The target is the YjbR protein from Dokdonella fugitiva.

Target sequence: MGAMKRFHGGRQAALPPQPVLANLRKICAGLPESCEENAWVGVRWRVRQKTFAHVLMLDEGWPPAYAEASGLQGPACLITFRTVEKAFQPERFNAPPFFRPKWFPDIMGLELDDPIDWADVSELVRRSYLHLAPRKLAAMAC

Starting minibinder sequence: MSEEDYTKEEKLEILIEQLRNAAKEIKDIVQEYIDNGYDPKGVIQFINYVLDSMEKTLERINEVLKQ

Structure prediction before any mutation:
Amino acid sequence: MGAMKRFHGGRQAALPPQPVLANLRKICAGLPESCEENAWVGVRWRVRQKTFAHVLMLDEGWPPAYAEASGLQGPACLITFRTVEKAFQPERFNAPPFFRPKWFPDIMGLELDDPIDWADVSELVRRSYLHLAPRKLAAMAC
Amino acid sequence: MSEEDYTKEEKLEILIEQLRNAAKEIKDIVQEYIDNGYDPKGVIQFINYVLDSMEKTLERINEVLKQ
């Protein structure tokens, strides 16, 4: 399913690019019980009621939560995911294109900038899923 | 994209769905806080951003109803 244009409360809807959504859908199709849904902004994927990936557009400092978290104004395509690896890879995760939202201790953000390294994004999303999924589902994804 | 591409009814449906998605986001964030015992400070600030967005959506609904 492609990105849908949306009327957006007096601002033009910021829709994730179709190729980005298509790639994320392919990644998530291999993850047991992964569910895609619209979020308050953008699109999120969940396992057993936990969000393991969320993609959205930032533009002209909106949404403000993501502008603050990223230090960006946009246009930018952002993905958030969960990770415990920041302690083991601080040079990677403490620098752009990564950013650290503050609403969960395990949340991490990444600016998806062309050319997108889809192998890297796939691994980040898969590990986020493995972090959140019940053990038996995680074993099936291995 | 142009607001003119949508009927009044379509605009209202989109705006109401935006409210539902925002409310679900808040519920989900609060549930994660409860499940994990997180410090609420960052969660509350994020909730305030979502609530501000919902308030703007309600104002837009009011404007569409006046059209």

All structures and binding effects here are model predictions, so experiments might show something different.

Problem. The binder's Glu3, in the opening loop, rests against target Phe7. With proline in place of Glu3, does predicted binding improve on the starting design, our current lead?

Solution. No, it is on a par, and the lead stands. Proline only grazes target Arg6 and Phe7, and binder Met1 loses its backbone hydrogen bond to target Gln12. These contacts seem to contribute little.

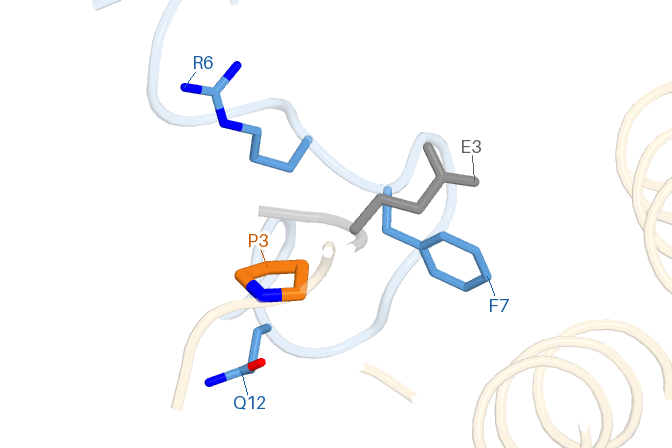
Proline in place of Glu3 near target Arg6, Phe7 and Gln12, with the old side chain gray, the new one orange and target residues blue. These views use one predicted model apiece and draw its polar contacts as dashes; the text follows the consensus of the predictions, so the two can differ.

Problem. Take glutamate in place of Lys11, valine in place of Ile14, alanine in place of Phe46 and leucine in place of Tyr49. In the first helix, Lys11 has no lasting contact and Ile14 touches target Phe7. In the second, Phe46 nestles among target Trp40, Ala65, Tyr66 and Trp103, while Tyr49 lies against target Pro64 and Ala65 and hydrogen-bonds to Glu68. Beneficial, detrimental or neutral?

Solution. Strongly detrimental, by prediction, and the variant cannot be placed reliably on the target. Removing both aromatic rings plausibly hollows out the interface, though no single substitution can be blamed.

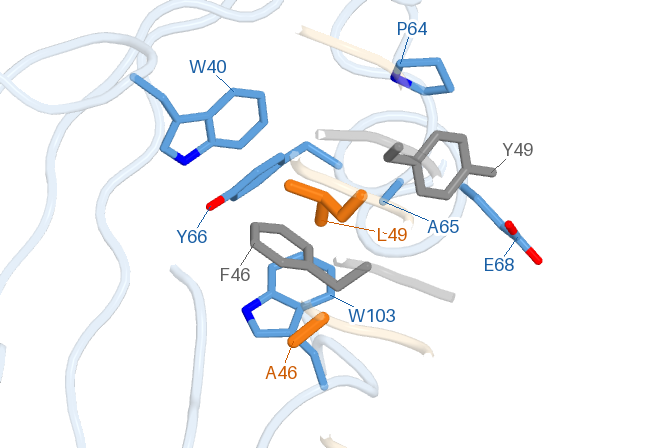
Leucine in place of Tyr49 and alanine in place of Phe46, with target Trp40, Pro64, Ala65, Tyr66, Glu68 and Trp103.

Problem. Consider isoleucine in place of Leu15, alanine in place of Glu25, lysine in place of Asp28 and isoleucine in place of Val50. Leu15 touches target Phe7, and Glu25 and Val50 touch target Trp40. Glu25 forms a salt bridge with target Arg44, and Asp28 with both Arg44 and Arg46. Which binds more strongly, variant or current lead?

Solution. The lead, by a wide predicted margin. No dependable binding arrangement emerges. One suspect is charge: two acids vanish, and a lysine arrives where the target presents arginines.

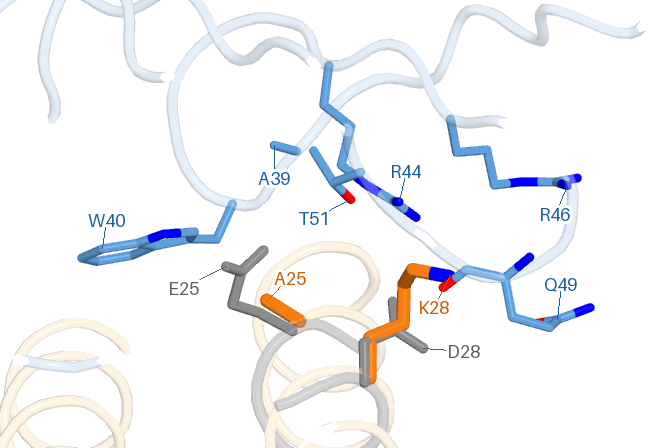
Lysine in place of Asp28 and alanine in place of Glu25, near target Trp40, Arg44 and Arg46.

Problem. Glu32, in the first helix, pairs with target Arg82 and touches Phe104, close to the like-charged Asp106. How does predicted affinity change with phenylalanine in place of Glu32?

Solution. It falls sharply. The ring meets target Phe104 and Pro105, and binder Tyr33 reaches target Trp103, but the salt bridge is gone and binder Tyr38 leaves Phe104. New nonpolar contact apparently cannot replace the charge pair.

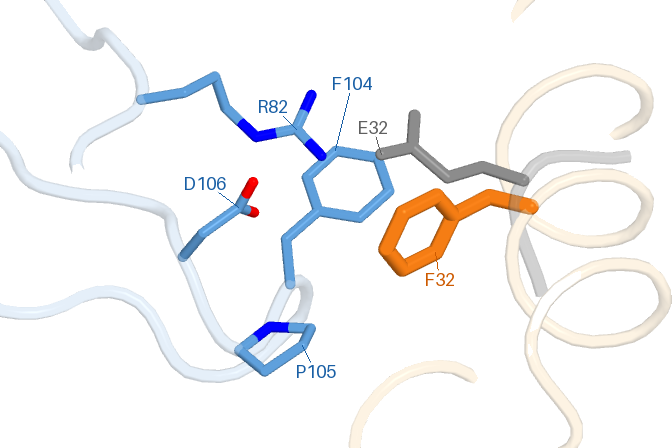
Phenylalanine in place of Glu32, with target Arg82, Phe104, Pro105 and Asp106.

Problem. Lys24, on the same helix, forms a salt bridge with target Glu37 but sits near the positive Arg44 and Arg46. With glutamine in place of Lys24, is binding tightened or loosened?

Solution. Loosened, by the look of the model. Glutamine merely brushes target Arg44, although binder Gln18 gains contact with target His8. The bridge to Glu37 is probably worth more than any repulsion it brings.

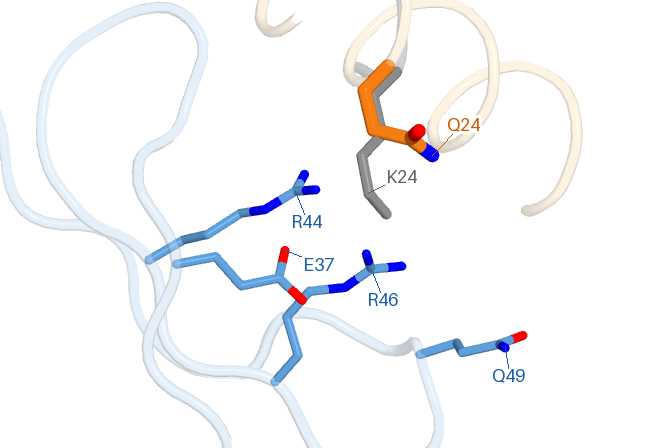
Glutamine in place of Lys24, with target Glu37, Arg44, Arg46 and Gln49.

Problem. Return to binder Phe46, among target Trp40, Ala65, Tyr66 and Trp103. What is the predicted binding consequence of histidine in place of Phe46?

Solution. None. Histidine keeps contact with target Tyr66 and Trp103 while giving up Trp40 and Ala65. A smaller, more polar ring seems sufficient here.

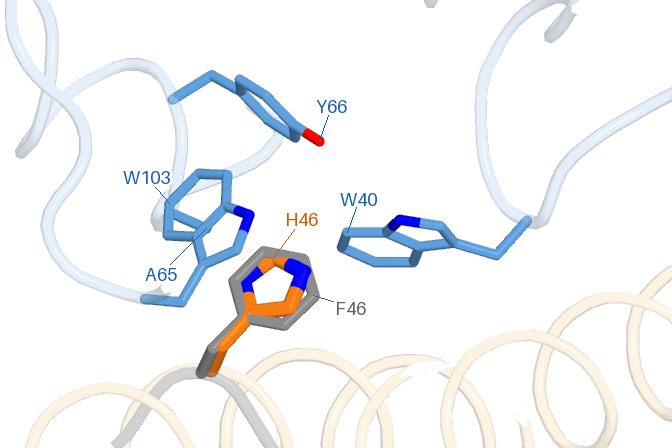
Histidine in place of Phe46, with target Trp40, Ala65, Tyr66 and Trp103.

Problem. Gly42, early in the second helix, lies just within reach of target Lys102 and Trp103. Does proline in place of Gly42 improve binding over the current lead?

Solution. Yes, predicted binding improves, and this variant becomes the current lead. Proline itself still only skims those residues, but binder Tyr33 now hydrogen-bonds to the backbone of target Trp103 and touches Phe104. Proline restricts the backbone and often suits a helix's first turn, so it may steady this end of the binder.

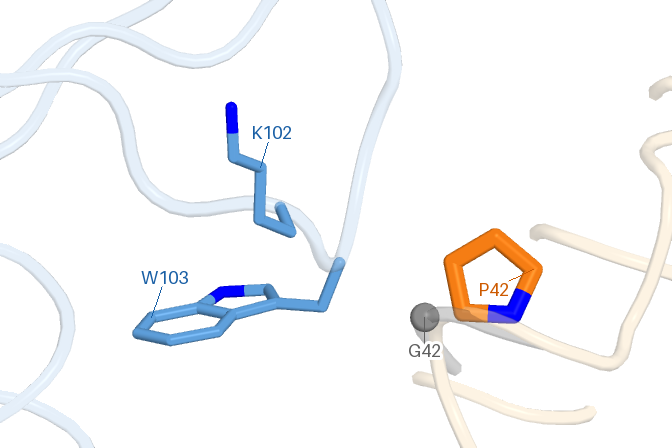
Proline in place of Gly42, with target Lys102 and Trp103.

Problem. Ser2, in the opening loop, makes no lasting contact. Is asparagine in place of Ser2 beneficial, detrimental or neutral?

Solution. Neutral, as modelled. Asparagine grazes target Lys5, and binder Gln45 loses its hydrogen bond to target Glu68. Neither appears to matter much.

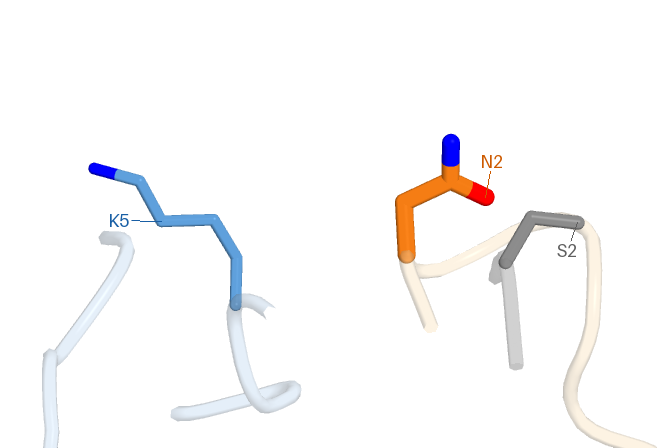
Asparagine in place of Ser2 near target Lys5, with the old binder laid onto the new pose.

Problem. Take arginine in place of Glu3, lysine in place of Tyr6, histidine in place of Asp28 and glutamine in place of Arg60. Glu3 and Tyr6 touch target Phe7, Asp28 pairs with target Arg44 and Arg46, and Arg60, in the second helix, meets target Gly9. Which ranks higher, variant or current lead?

Solution. The lead is predicted to bind more strongly. Arg3 and Lys6 largely release target Phe7, while Gln60 meets target Gly9 and Gly10. His28 hydrogen-bonds to both arginines but lacks a negative charge, one possible cause among these changes.

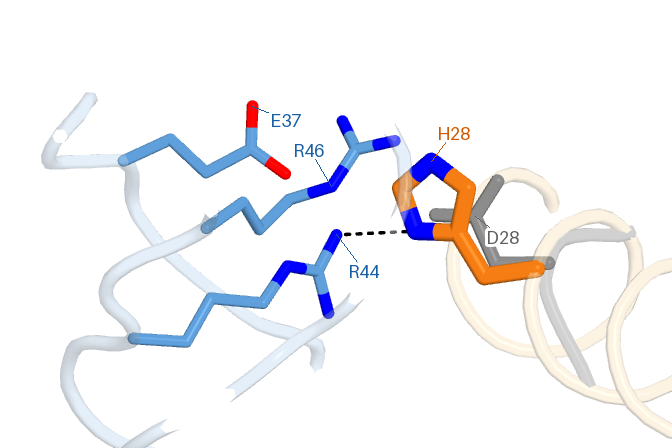
Histidine in place of Asp28, with target Glu37, Arg44 and Arg46.

Problem. Lys56, in the second helix, has no regular partner on the target. What happens to predicted affinity with tryptophan in place of Lys56?

Solution. It holds steady. The large ring only skims target Gly9, Gly10 and Arg11, probably burying little surface. Binder Pro42 settles against target Lys102 and binder Tyr33 loses its new contacts, so those contacts alone hardly explain the earlier gain.

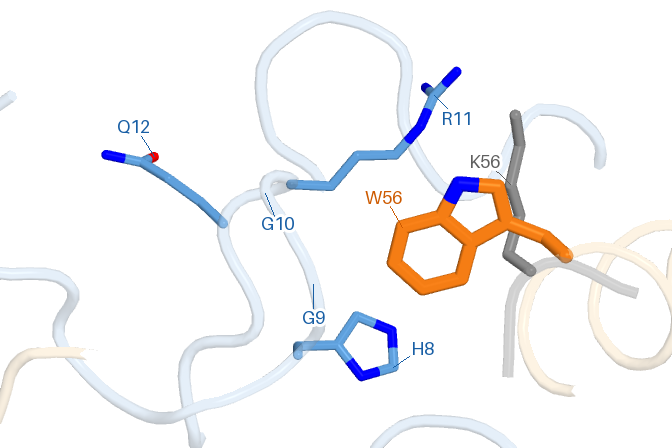
Tryptophan in place of Lys56, with the target stretch from His8 to Gln12.

Problem. Binder Ser2 still has no settled contact. With lysine in place of Ser2, is binding tightened or loosened?

Solution. Seemingly neither, in the prediction. Lysine finds no partner either, which suggests that this position lies outside the working interface.

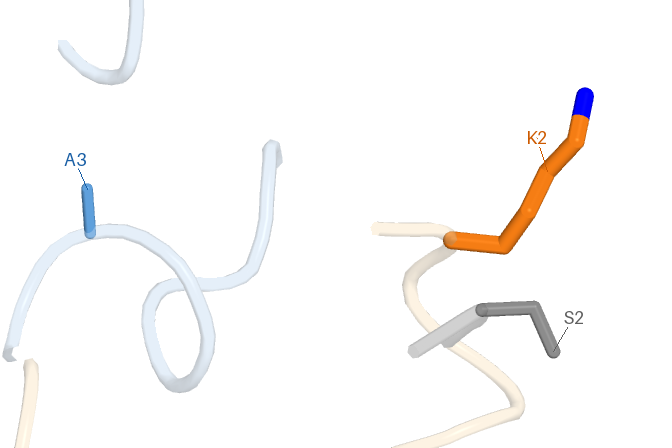
Lysine in place of Ser2, with target Ala3.

Problem. Consider arginine in place of Glu3, isoleucine in place of Glu4, aspartate in place of Gln18 and serine in place of Phe46. Glu3 touches target Phe7, Glu4 is free, Gln18 brushes target Gly9 and Gln12, and Phe46 sits by target Trp40, Ala65, Tyr66 and Trp103. What is the consequence?

Solution. Decline, and the predicted drop is large. The binder shifts on the target, Ser46 retains only Trp103, and the other new residues make no lasting contact. Since histidine is tolerated at 46, losing the ring altogether is a likely contributor, though it is not isolated.

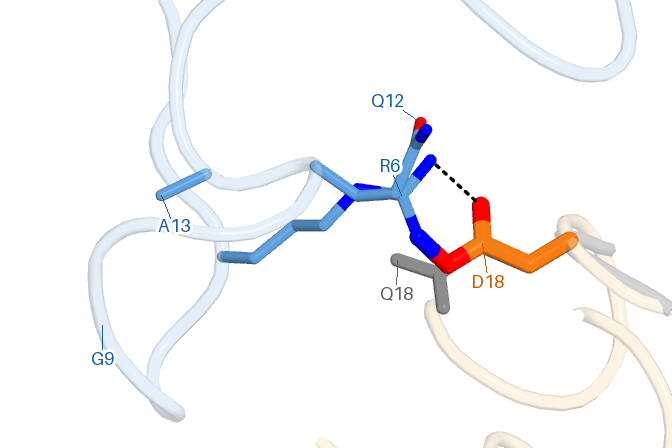
Aspartate in place of Gln18, with target Arg6, Gly9, Gln12 and Ala13.

Problem. Gln45, in the second helix, hydrogen-bonds to target Glu68. Does tyrosine in place of Gln45 improve binding?

Solution. No, predicted binding is on a par with the current lead. Tyrosine makes no stable contact, and binder Asn21 parts from target Asn38. The hydrogen bond from 45 looks dispensable, perhaps because water can replace it.

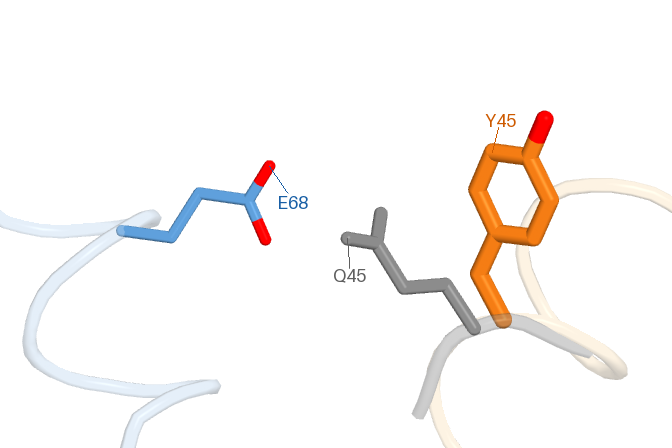
Tyrosine in place of Gln45, with target Glu68.

Problem. Take tyrosine in place of Glu10, glutamate in place of Asp28, tryptophan in place of Asn36 and glutamate in place of Arg60. Glu10 is free, Asp28 bridges target Arg44 and Arg46, Asn36 grazes target Lys50, and Arg60 touches target Gly9. Beneficial, detrimental or neutral?

Solution. Detrimental, according to the model. Tyr10 stays free, Trp36 meets target Pro105, and Glu60 hydrogen-bonds to the backbone of target Gly10. Glu28 keeps target Arg46 but leaves Arg44, reaching toward Lys50 and Thr51. Length may matter as well as charge at 28, although the accompanying substitutions could be responsible.

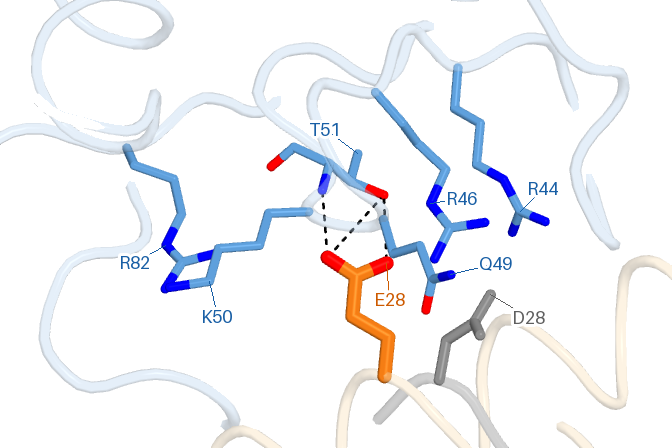
Glutamate in place of Asp28, with target Arg44, Arg46, Lys50, Thr51 and Arg82.

Problem. Consider arginine in place of Lys11, leucine in place of Lys24, and tyrosine in place of both Glu32 and Phe46. In the current lead, Lys11 touches target Phe7, Lys24 pairs with target Glu37, Glu32 pairs with target Arg82, and Phe46 occupies the site by target Trp40 and Trp103. Which binds more strongly, variant or lead?

Solution. The lead, by prediction. Tyr46 adds hydrogen bonds to target Trp40 and Tyr66, and Tyr32 bonds to target Asp106, but Arg11 loses contact and both salt bridges disappear. Their loss probably dominates, in keeping with the single substitutions at 24 and 32.

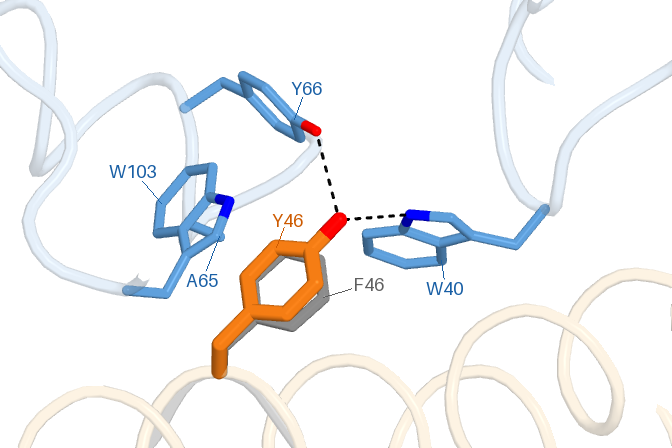
Tyrosine in place of Phe46, with target Trp40, Ala65, Tyr66 and Trp103.

Problem. Glu25, in the first helix, lies against target Trp40 and pairs with Arg44. How does predicted affinity respond to phenylalanine in place of Glu25?

Solution. It holds steady. The ring rests against target Ala39, Trp40, Arg44 and His54. This salt bridge appears expendable, possibly with the broader packing making up for it.

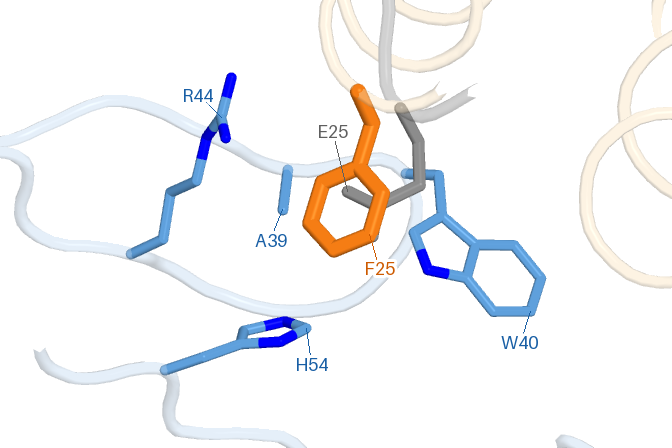
Phenylalanine in place of Glu25, with target Ala39, Trp40, Arg44 and His54.

Problem. Take asparagine in place of Ser2, glutamine in place of Glu25, threonine in place of Ile29 and tyrosine in place of Ser53. Ser2 is free, Glu25 meets target Trp40 and Arg44, Ile29 touches target Phe104, and Ser53, in the second helix, touches target Trp40. Is binding tightened or loosened?

Solution. Tightened, by the look of the model, and all four substitutions join Pro42 in the new lead. Asn2 remains free, Gln25 keeps target Trp40 without the salt bridge, and Thr29 keeps target Phe104. Tyr53 lies against target Trp40 and Trp62 and hydrogen-bonds to the Trp40 backbone. That extended aromatic contact is an attractive explanation, but only Asn2, which was neutral, has been tried alone.

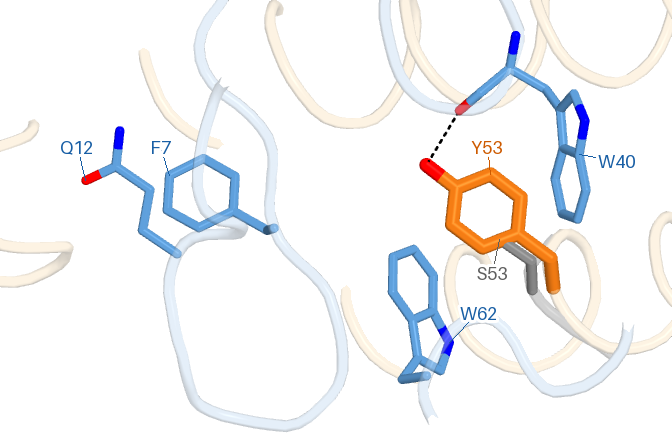
Tyrosine in place of Ser53, with target Phe7, Gln12, Trp40 and Trp62.

This variant is the best overall, with a confidently modelled interface and stronger predicted binding than the starting design.

Final sequence: MNEEDYTKEEKLEILIEQLRNAAKQIKDTVQEYIDNGYDPKPVIQFINYVLDYMEKTLERINEVLKQ

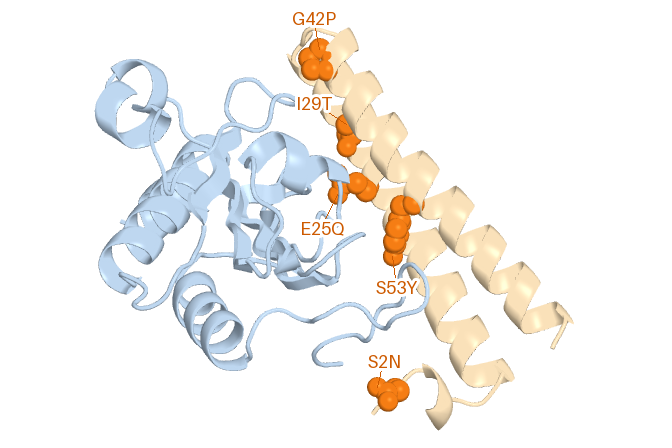
The whole final complex, with the target pale blue, the binder pale orange and side chains that differ from the start as orange spheres.

What, then, does this target want? The predictions favor complementary charges along the binder's first helix: lysine at 24 for target Glu37, glutamate at 32 for target Arg82 and, on less direct evidence, aspartate at 28 for target Arg44 and Arg46. Binder position 25 can do without its charge when phenylalanine or glutamine maintains contact with target Trp40.

Along the second helix, they favor proline at 42 and rings facing the target's aromatic surface. Phenylalanine or histidine serves at 46, beside target Trp103. The best design also has tyrosine at 49, by target Pro64, Ala65 and Glu68, and at 53, by target Trp40 and Trp62, though neither is tested alone.

Binder positions 2, 3, 45 and 56 tolerate the single substitutions tried, with no predicted gain. The predictions argue against shrinking 46 to a small side chain, putting a positive charge at 28, or trading the salt bridges at 24 and 32 for uncharged residues, even when new contacts appear.